Student: How does an antibody grip a surface where greasy side chains sit among charged ones? That is the problem at this site on a nitrate ABC transporter ATPase from Coriobacteriia.

The target sequence is: MTKCMRDVVLEDPMFGEFLVDKGFPFSVENPITELVTFEDVVQMRRLDKDAFLAEYDAYRSNGGRLAEGAGSR

The starting Fv is: VH: EVQLVQSGAEVKKPGASVKVSCKASGYTFTDYRMHWVRQAPGQGLEWIGGINLEDLYGFYRRKFQGRVTMTADTSTSTVYMELSSLRSEDTAVYYCARLDYTLQAFDYWGQGTLVTVSS VL: DVQVTQSPSSLSASVGDRVTITCRSSESNKEYPEFIVYSWYLHKPGKAPQLLIYETSNRASGVPDRFSGSGSGTDFTLTISSLQPEDFATYYCQQLFFIISTFGQGTKVEIK

The predicted pose of the binder on its target:
Amino acid sequence: MTKCMRDVVLEDPMFGEFLVDKGFPFSVENPITELVTFEDVVQMRRLDKDAFLAEYDAYRSNGGRLAEGAGSR
Amino acid sequence: EVQLVQSGAEVKKPGASVKVSCKASGYTFTDYRMHWVRQAPGQGLEWIGGINLEDLYGFYRRKFQGRVTMTADTSTSTVYMELSSLRSEDTAVYYCARLDYTLQAFDYWGQGTLVTVSS
Amino acid sequence: DVQVTQSPSSLSASVGDRVTITCRSSESNKEYPEFIVYSWYLHKPGKAPQLLIYETSNRASGVPDRFSGSGSGTDFTLTISSLQPEDFATYYCQQLFFIISTFGQGTKVEIK
């Protein structure tokens, strides 16, 4: 995966919405979005990458809304 | 035991390019980002940018965008910083520094490489 | 652009003195404050910088407990409780926003 976060969000806008709903600063207008990769986010925030992406799959299946309880902690 | 060993001093003319290397040892190379920081004579520390060694994607401070490229050779655990279109203001000691994601800080630094740009 | 300003820019002190250096960022990311951390480094001429304090108040490995850090928001402090001969150096604070680093201009601590 050799894309900055801005490119990721542009290619998958719903993922960008998911990230913002989870409290991450990755809008296309934010300059920081060009300066980090998804792997940086995973490592810096100590995310369980598989669990995080499963939350996104649920978000997508739920019409672009966080599932109750799935996003806490 | 963690060591970052940089290439030797360089003297360059304005308009040239320089490529500084930083060889890492004593840890798993791809688990950490490598960043570059410089200090011009009489000045403070200035962050240049860094590279993620898992995906090899480089990020650069806007001031350096277009003039700097960071690359790595994972088989030799070596990071490179190339700075082009050199100017006298680029005269500085250049440091590589490892970003520890857990500490969120630069925990180990190379010894520094003096780059002198003069006519 | 974020600016990080240290105070004072320089100071003169004697061995045994208590030294306090402050660090202030020009803006806080009020929407994303949890993604910003601060660190302190010591730098002597001819040597590589050395990490002293990470995440505001945690001493790095091998750093004497005379060094302490504190702060919140945009205001952060490094304190040296009893200055030693080896502590005469330039000190830098650093803001890290994810992987984006901004250093303060430095504080030179000189022998009186």

Tutor: It needs both nonpolar packing and suitable polar partners. Initially, the heavy chain meets target Asp40 and its neighbours, while light-chain rings cover target Pro25, Phe26 and Ile32. All structures and binding effects here are computed, not measured, and may be mistaken. Numbering is sequential along each chain, and antibody residues are marked heavy or light. The template is the best design so far.

Student: What does light Phe98→Lys do?

Tutor: This candidate is predicted to bind far more weakly. The ring lies against target Phe26, Val36, Val41 and Met44. The lysine variant cannot be placed reliably, but burying a charge among those hydrophobic groups is probably costly.

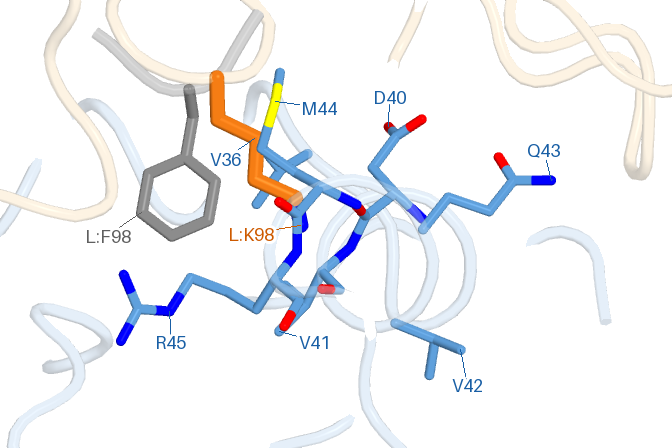
Light Phe98→Lys is overlaid on the template's pose near target Val36, Val41 and Met44, with the old side chain gray, the new one orange and target residues blue. Here and below, any dashes link polar atoms that lie close in one sampled model; the discussion ignores those that don't recur across predictions.

Student: And heavy Tyr101→Leu / light Tyr32→Leu / light Phe97→Leu?

Tutor: It is predicted to bind more weakly, so the template stays. Heavy Tyr101 hydrogen-bonds to target Asp40 and Gln43, while light Tyr32 and Phe97 touch target Pro25 and Ile32, respectively. With three rings removed and no dependable structure, the blame cannot be divided.

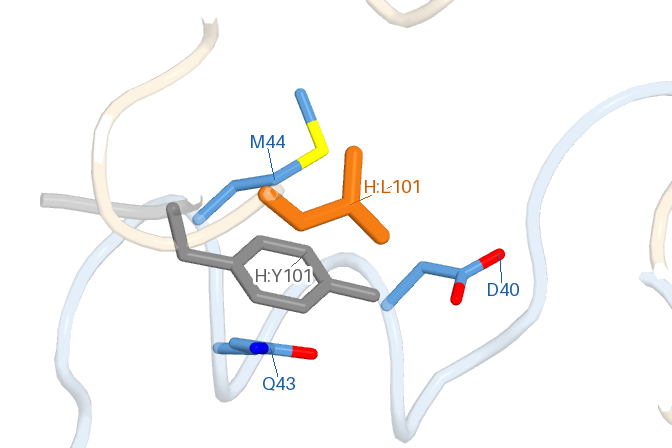
Heavy Tyr101→Leu is shown beside target Asp40, Gln43 and Met44.

Student: What about heavy Tyr57→Thr / light Phe35→Asp / light Ile99→Gln?

Tutor: This too is predicted to bind more weakly. Heavy Tyr57 rests on the target's N-terminal residues and Thr37, light Phe35 on target Phe24, Pro25 and Arg45, and light Ile99 on target Val36. The polar replacements plausibly sacrifice packing, though their arrangement is uncertain.

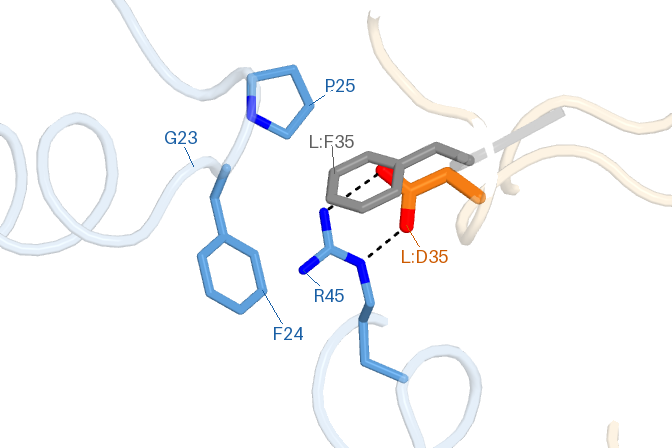
Light Phe35→Asp appears with target Phe24, Pro25 and Arg45.

Student: How does heavy Asn52→Arg / light Phe98→Leu fare?

Tutor: Predicted binding is about the same, and neither mutation is kept. Heavy position 52 trades its hydrogen bond to target Asp40 for one to the backbone of target Leu35. Light Leu98 touches target Ile32, Val36 and Met44, suggesting that a nonaromatic hydrophobe can serve here, although gains and losses elsewhere may cancel.

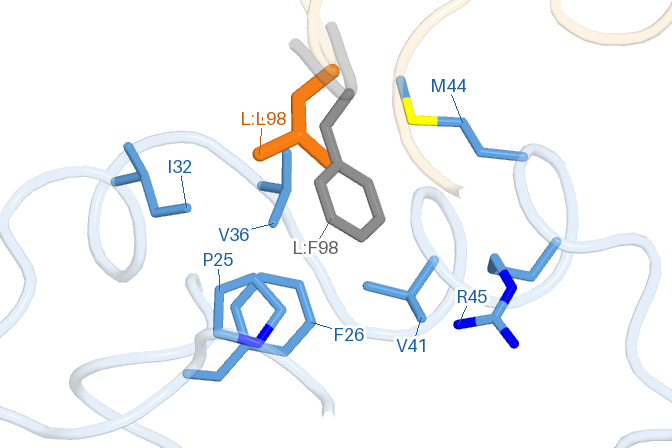
Light Phe98→Leu sits among target Phe26, Ile32, Val36 and Met44.

Student: What happens with heavy Tyr101→Leu alone?

Tutor: It is predicted to bind far more tightly and becomes the template. Leucine gives up the tyrosine's hydrogen bonds but nestles against target Asp40, Gln43 and Met44. Heavy Arg33 gains a hydrogen bond to the backbone of target Leu35, and heavy Thr102 one to target Gln43, while heavy Asn52 and Asp55 lose theirs. Fit may matter more here than hydrogen bonding. Since the earlier triple-leucine candidate shares this mutation, its setback points to one or both light-chain changes.

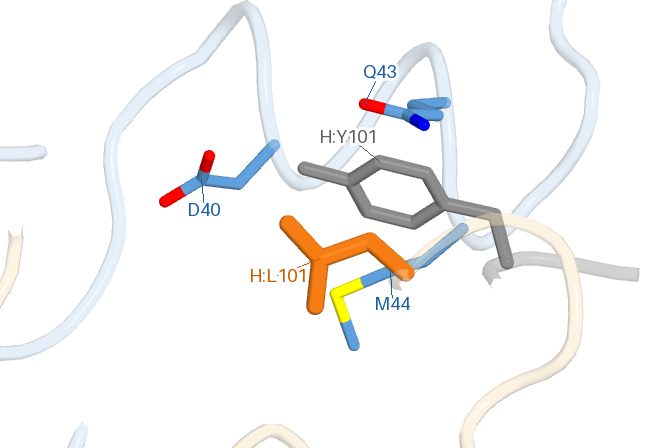
Heavy Tyr101→Leu is drawn against target Asp40, Gln43 and Met44.

Student: On that template, what about heavy Arg33→Lys / heavy Thr102→Arg?

Tutor: It is predicted to bind about as tightly, so the template stands. Lysine preserves the salt bridge to target Asp40, though not the bond to target Leu35. Heavy Arg102 keeps its backbone hydrogen bond to target Arg46, but loses the bond to target Gln43 and brings two positive charges together. These apparent costs do not show in the outcome.

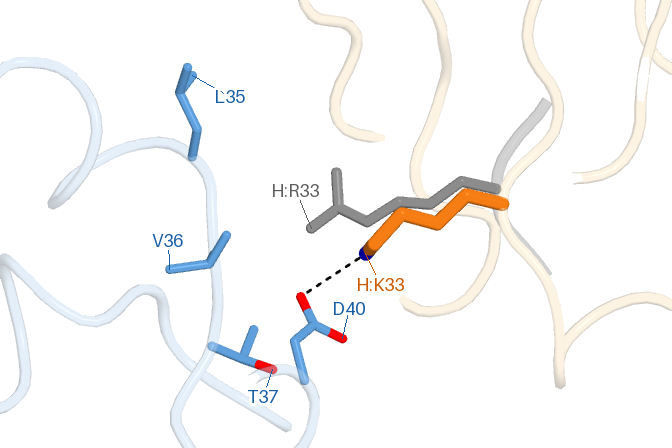
Heavy Arg33→Lys is shown near target Leu35 and Asp40.

Student: And heavy Phe59→His / heavy Leu101→Val?

Tutor: The pair is predicted to bind more weakly. Histidine still touches target Leu35, but valine reaches only target Met44, letting go of Asp40 and Gln43. Heavy Thr102 also loses its bond to target Gln43. Valine may be too short, although histidine could contribute.

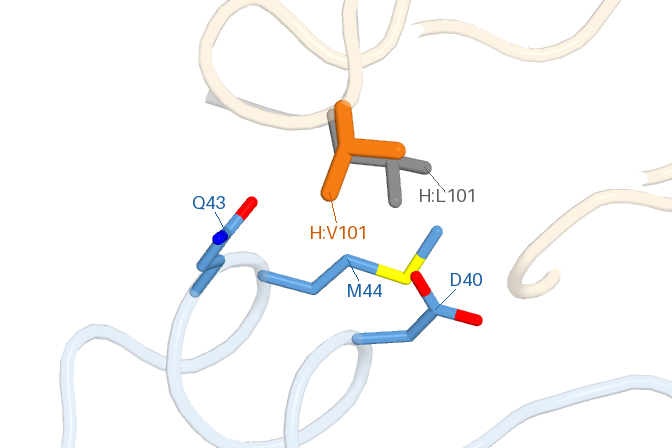
Heavy Leu101→Val appears beside target Asp40, Gln43 and Met44.

Student: What comes of heavy Leu56→Gly / heavy Thr102→Glu / light Glu34→Ser?

Tutor: This candidate is predicted to bind more weakly. Heavy Glu102 touches target Gln43 without threonine's hydrogen bond, while the backbone bonds from heavy position 102 to target Arg46 and light position 34 to target Arg45 survive. Heavy position 56 has no lasting contact either way, so glycine might act by loosening the loop. The contacts explain little here.

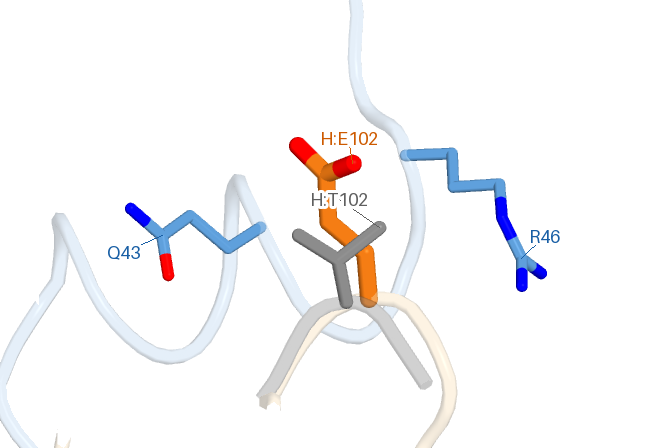
Heavy Thr102→Glu is drawn with target Gln43 and Arg46.

Student: How about light Tyr32→Met / light Glu55→Asp?

Tutor: The prediction is that it binds much more weakly. Methionine keeps contact with target Pro25 and adds Phe26. Aspartate, one carbon shorter than glutamate, loses the template's salt bridge to target Arg46, and light Glu34 loses its backbone bond to target Arg45. Insufficient reach is a plausible cause, but the missing ring may matter too.

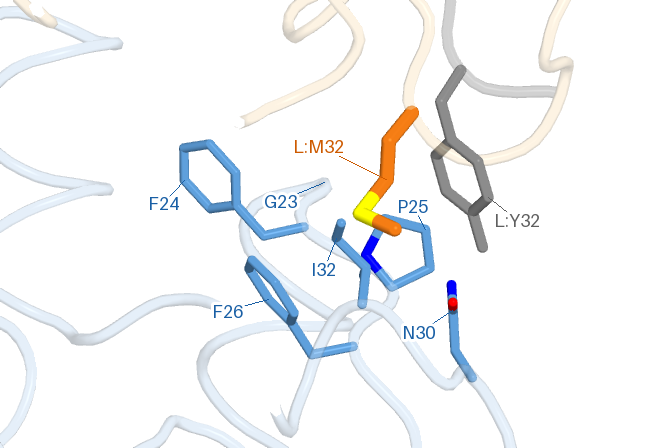
Light Tyr32→Met is shown near target Pro25, Phe26 and Asn30.

Student: And light Tyr32→Phe / light Phe35→Val?

Tutor: It is also predicted to bind far more weakly. In the template, light Tyr32 touches target Pro25, and light Phe35 spans target Gly23, Phe24, Pro25 and Arg45. No trustworthy arrangement emerges for this candidate. Valine probably cannot cover that surface, though the lost tyrosine hydroxyl remains a suspect.

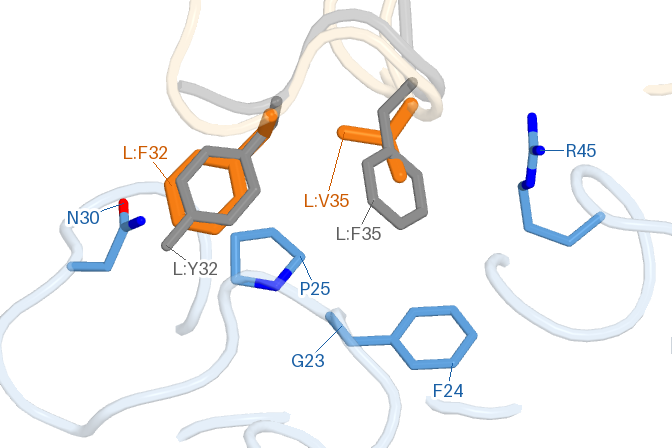
Light Tyr32→Phe / light Phe35→Val appears with target Gly23, Phe24, Pro25 and Arg45.

Student: What does heavy Glu54→Arg / heavy Asp55→Ile do?

Tutor: This candidate is predicted to bind more tightly, and both mutations enter the template. The two acids only graze target Thr2. Now arginine forms a salt bridge with target Asp40, isoleucine settles against target Thr2, and heavy Asn52 hydrogen-bonds to target Asp40 and the Leu35 backbone. Removing negative charge near an acidic stretch probably helps.

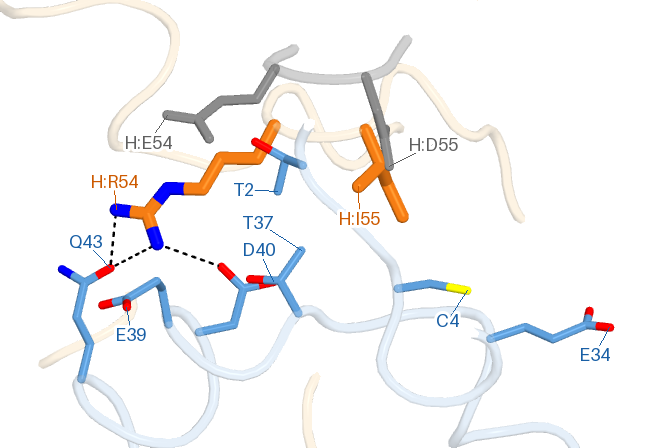
Heavy Glu54→Arg / heavy Asp55→Ile is drawn near target Thr2, Glu39 and Asp40.

Student: What about heavy Gln104→Leu / light Ile99→Val?

Tutor: It is predicted to bind far more weakly and is set aside. Leucine still touches target Met44, but its side chain cannot replace glutamine's hydrogen bond to that residue's backbone. Valine keeps target Leu35 and exchanges Val36 for Met44, while several other light-chain contacts disappear. Either mutation could be responsible.

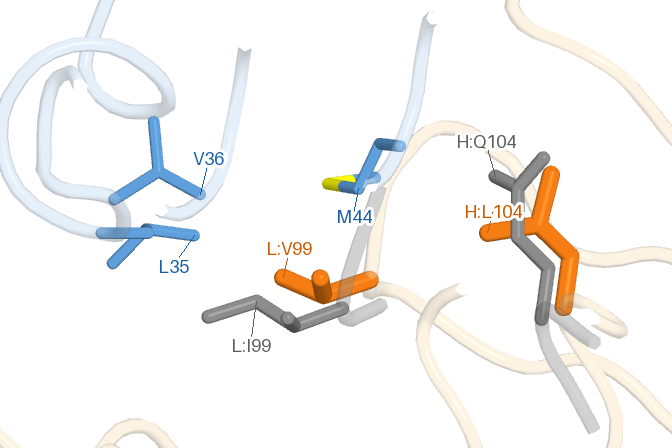
Heavy Gln104→Leu / light Ile99→Val is shown with target Leu35, Val36 and Met44.

Student: And heavy Arg54→Asn / heavy Tyr57→Arg / light Ile99→Val?

Tutor: Predicted to bind more tightly, this becomes the template. Heavy position 54 gives up its salt bridge to target Asp40 and touches target Thr2. At heavy position 57, tyrosine hydrogen-bonds to target Glu34 and touches Leu35; arginine instead engages that glutamate through both a salt bridge and a bond to its backbone, which may drive the gain. Light Val99 retains only target Leu35. Its presence here suggests that heavy Gln104→Leu is the previous candidate's main liability.

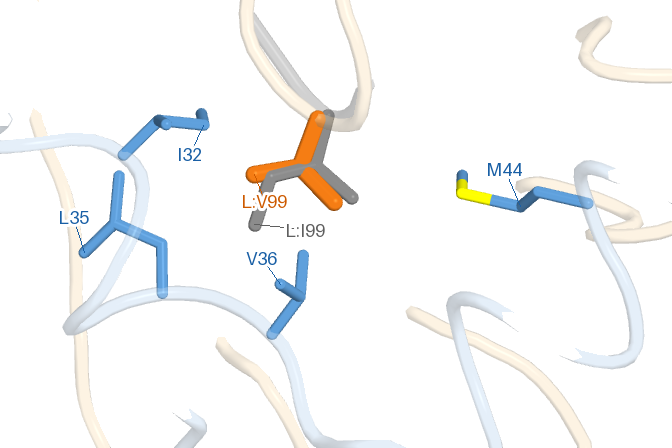
Light Ile99→Val appears beside target Ile32, Leu35, Val36 and Met44.

Student: How does heavy Arg33→Ser / heavy Asn54→Tyr / heavy Arg57→Tyr fare?

Tutor: It is predicted to bind more weakly. Serine loses the salt bridge to target Asp40, and heavy Tyr57 offers target Glu34 a hydrogen bond without an opposing charge. Heavy position 54 still touches target Thr2. Losing two charge pairs is the likely cost.

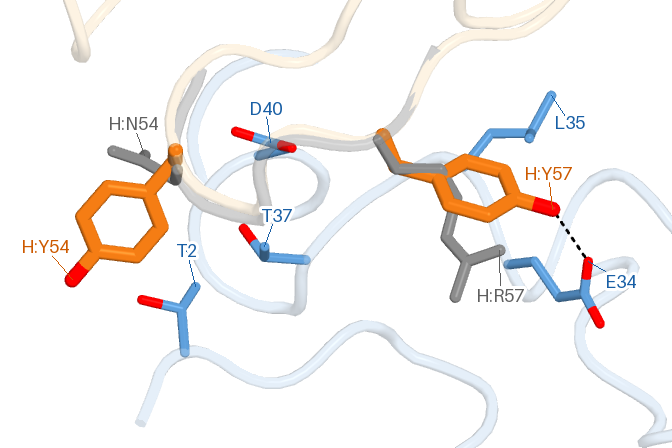
Heavy Asn54→Tyr / heavy Arg57→Tyr is drawn with target Thr2, Glu34 and Leu35.

Student: And heavy Arg33→Asn / light Phe35→Glu / light Phe98→Leu?

Tutor: This combination is predicted to bind more weakly too. The bridge to target Asp40 disappears again, while light Leu98 maintains hydrophobic contact. Light Glu35 forms salt bridges with target Arg45 and Arg73 but gives up target Gly23 and Phe24. The new charge pairs apparently fail to repay the losses.

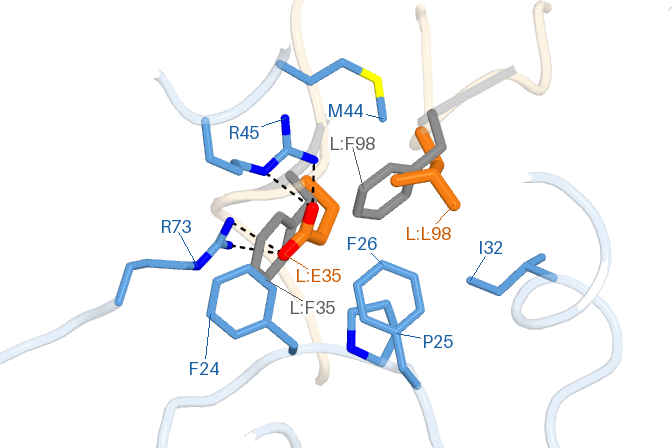
Light Phe35→Glu / light Phe98→Leu is shown among target Pro25, Phe26, Met44, Arg45 and Arg73.

Student: Which design comes out best overall?

Tutor: The current template, which is predicted to bind far more tightly than the start. It carries heavy Glu54→Asn / heavy Asp55→Ile / heavy Tyr57→Arg / heavy Tyr101→Leu / light Ile99→Val.

Its sequence is: VH: EVQLVQSGAEVKKPGASVKVSCKASGYTFTDYRMHWVRQAPGQGLEWIGGINLNILRGFYRRKFQGRVTMTADTSTSTVYMELSSLRSEDTAVYYCARLDLTLQAFDYWGQGTLVTVSS VL: DVQVTQSPSSLSASVGDRVTITCRSSESNKEYPEFIVYSWYLHKPGKAPQLLIYETSNRASGVPDRFSGSGSGTDFTLTISSLQPEDFATYYCQQLFFVISTFGQGTKVEIK

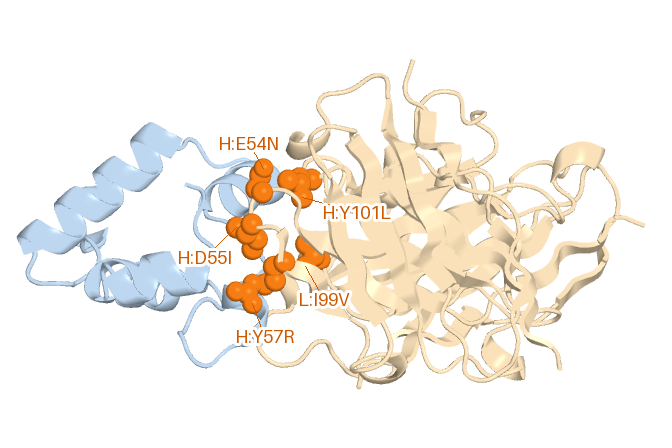
The whole final complex shows the target in pale blue and the antibody in pale orange, with side chains that differ from the start as orange spheres.

Student: So what does this target want from a binder?

Tutor: The predictions most clearly favor leucine at heavy position 101, against target Asp40, Gln43 and Met44, the only gain traced to a single mutation. Combined mutations suggest positive side chains at heavy positions 33 and 57 for target Asp40 and Glu34, and no acidic pair at heavy 54 and 55. They also favor keeping heavy Gln104 for the backbone of target Met44, and light Glu55 for target Arg46.

Around target Pro25, the predictions favor the rings of light Tyr32 and Phe35, with a hydrophobic side chain at light position 98. They argue against putting a charge in that hydrophobic cluster, shortening side chains that just reach their partners, or giving up broad packing merely to add salt bridges.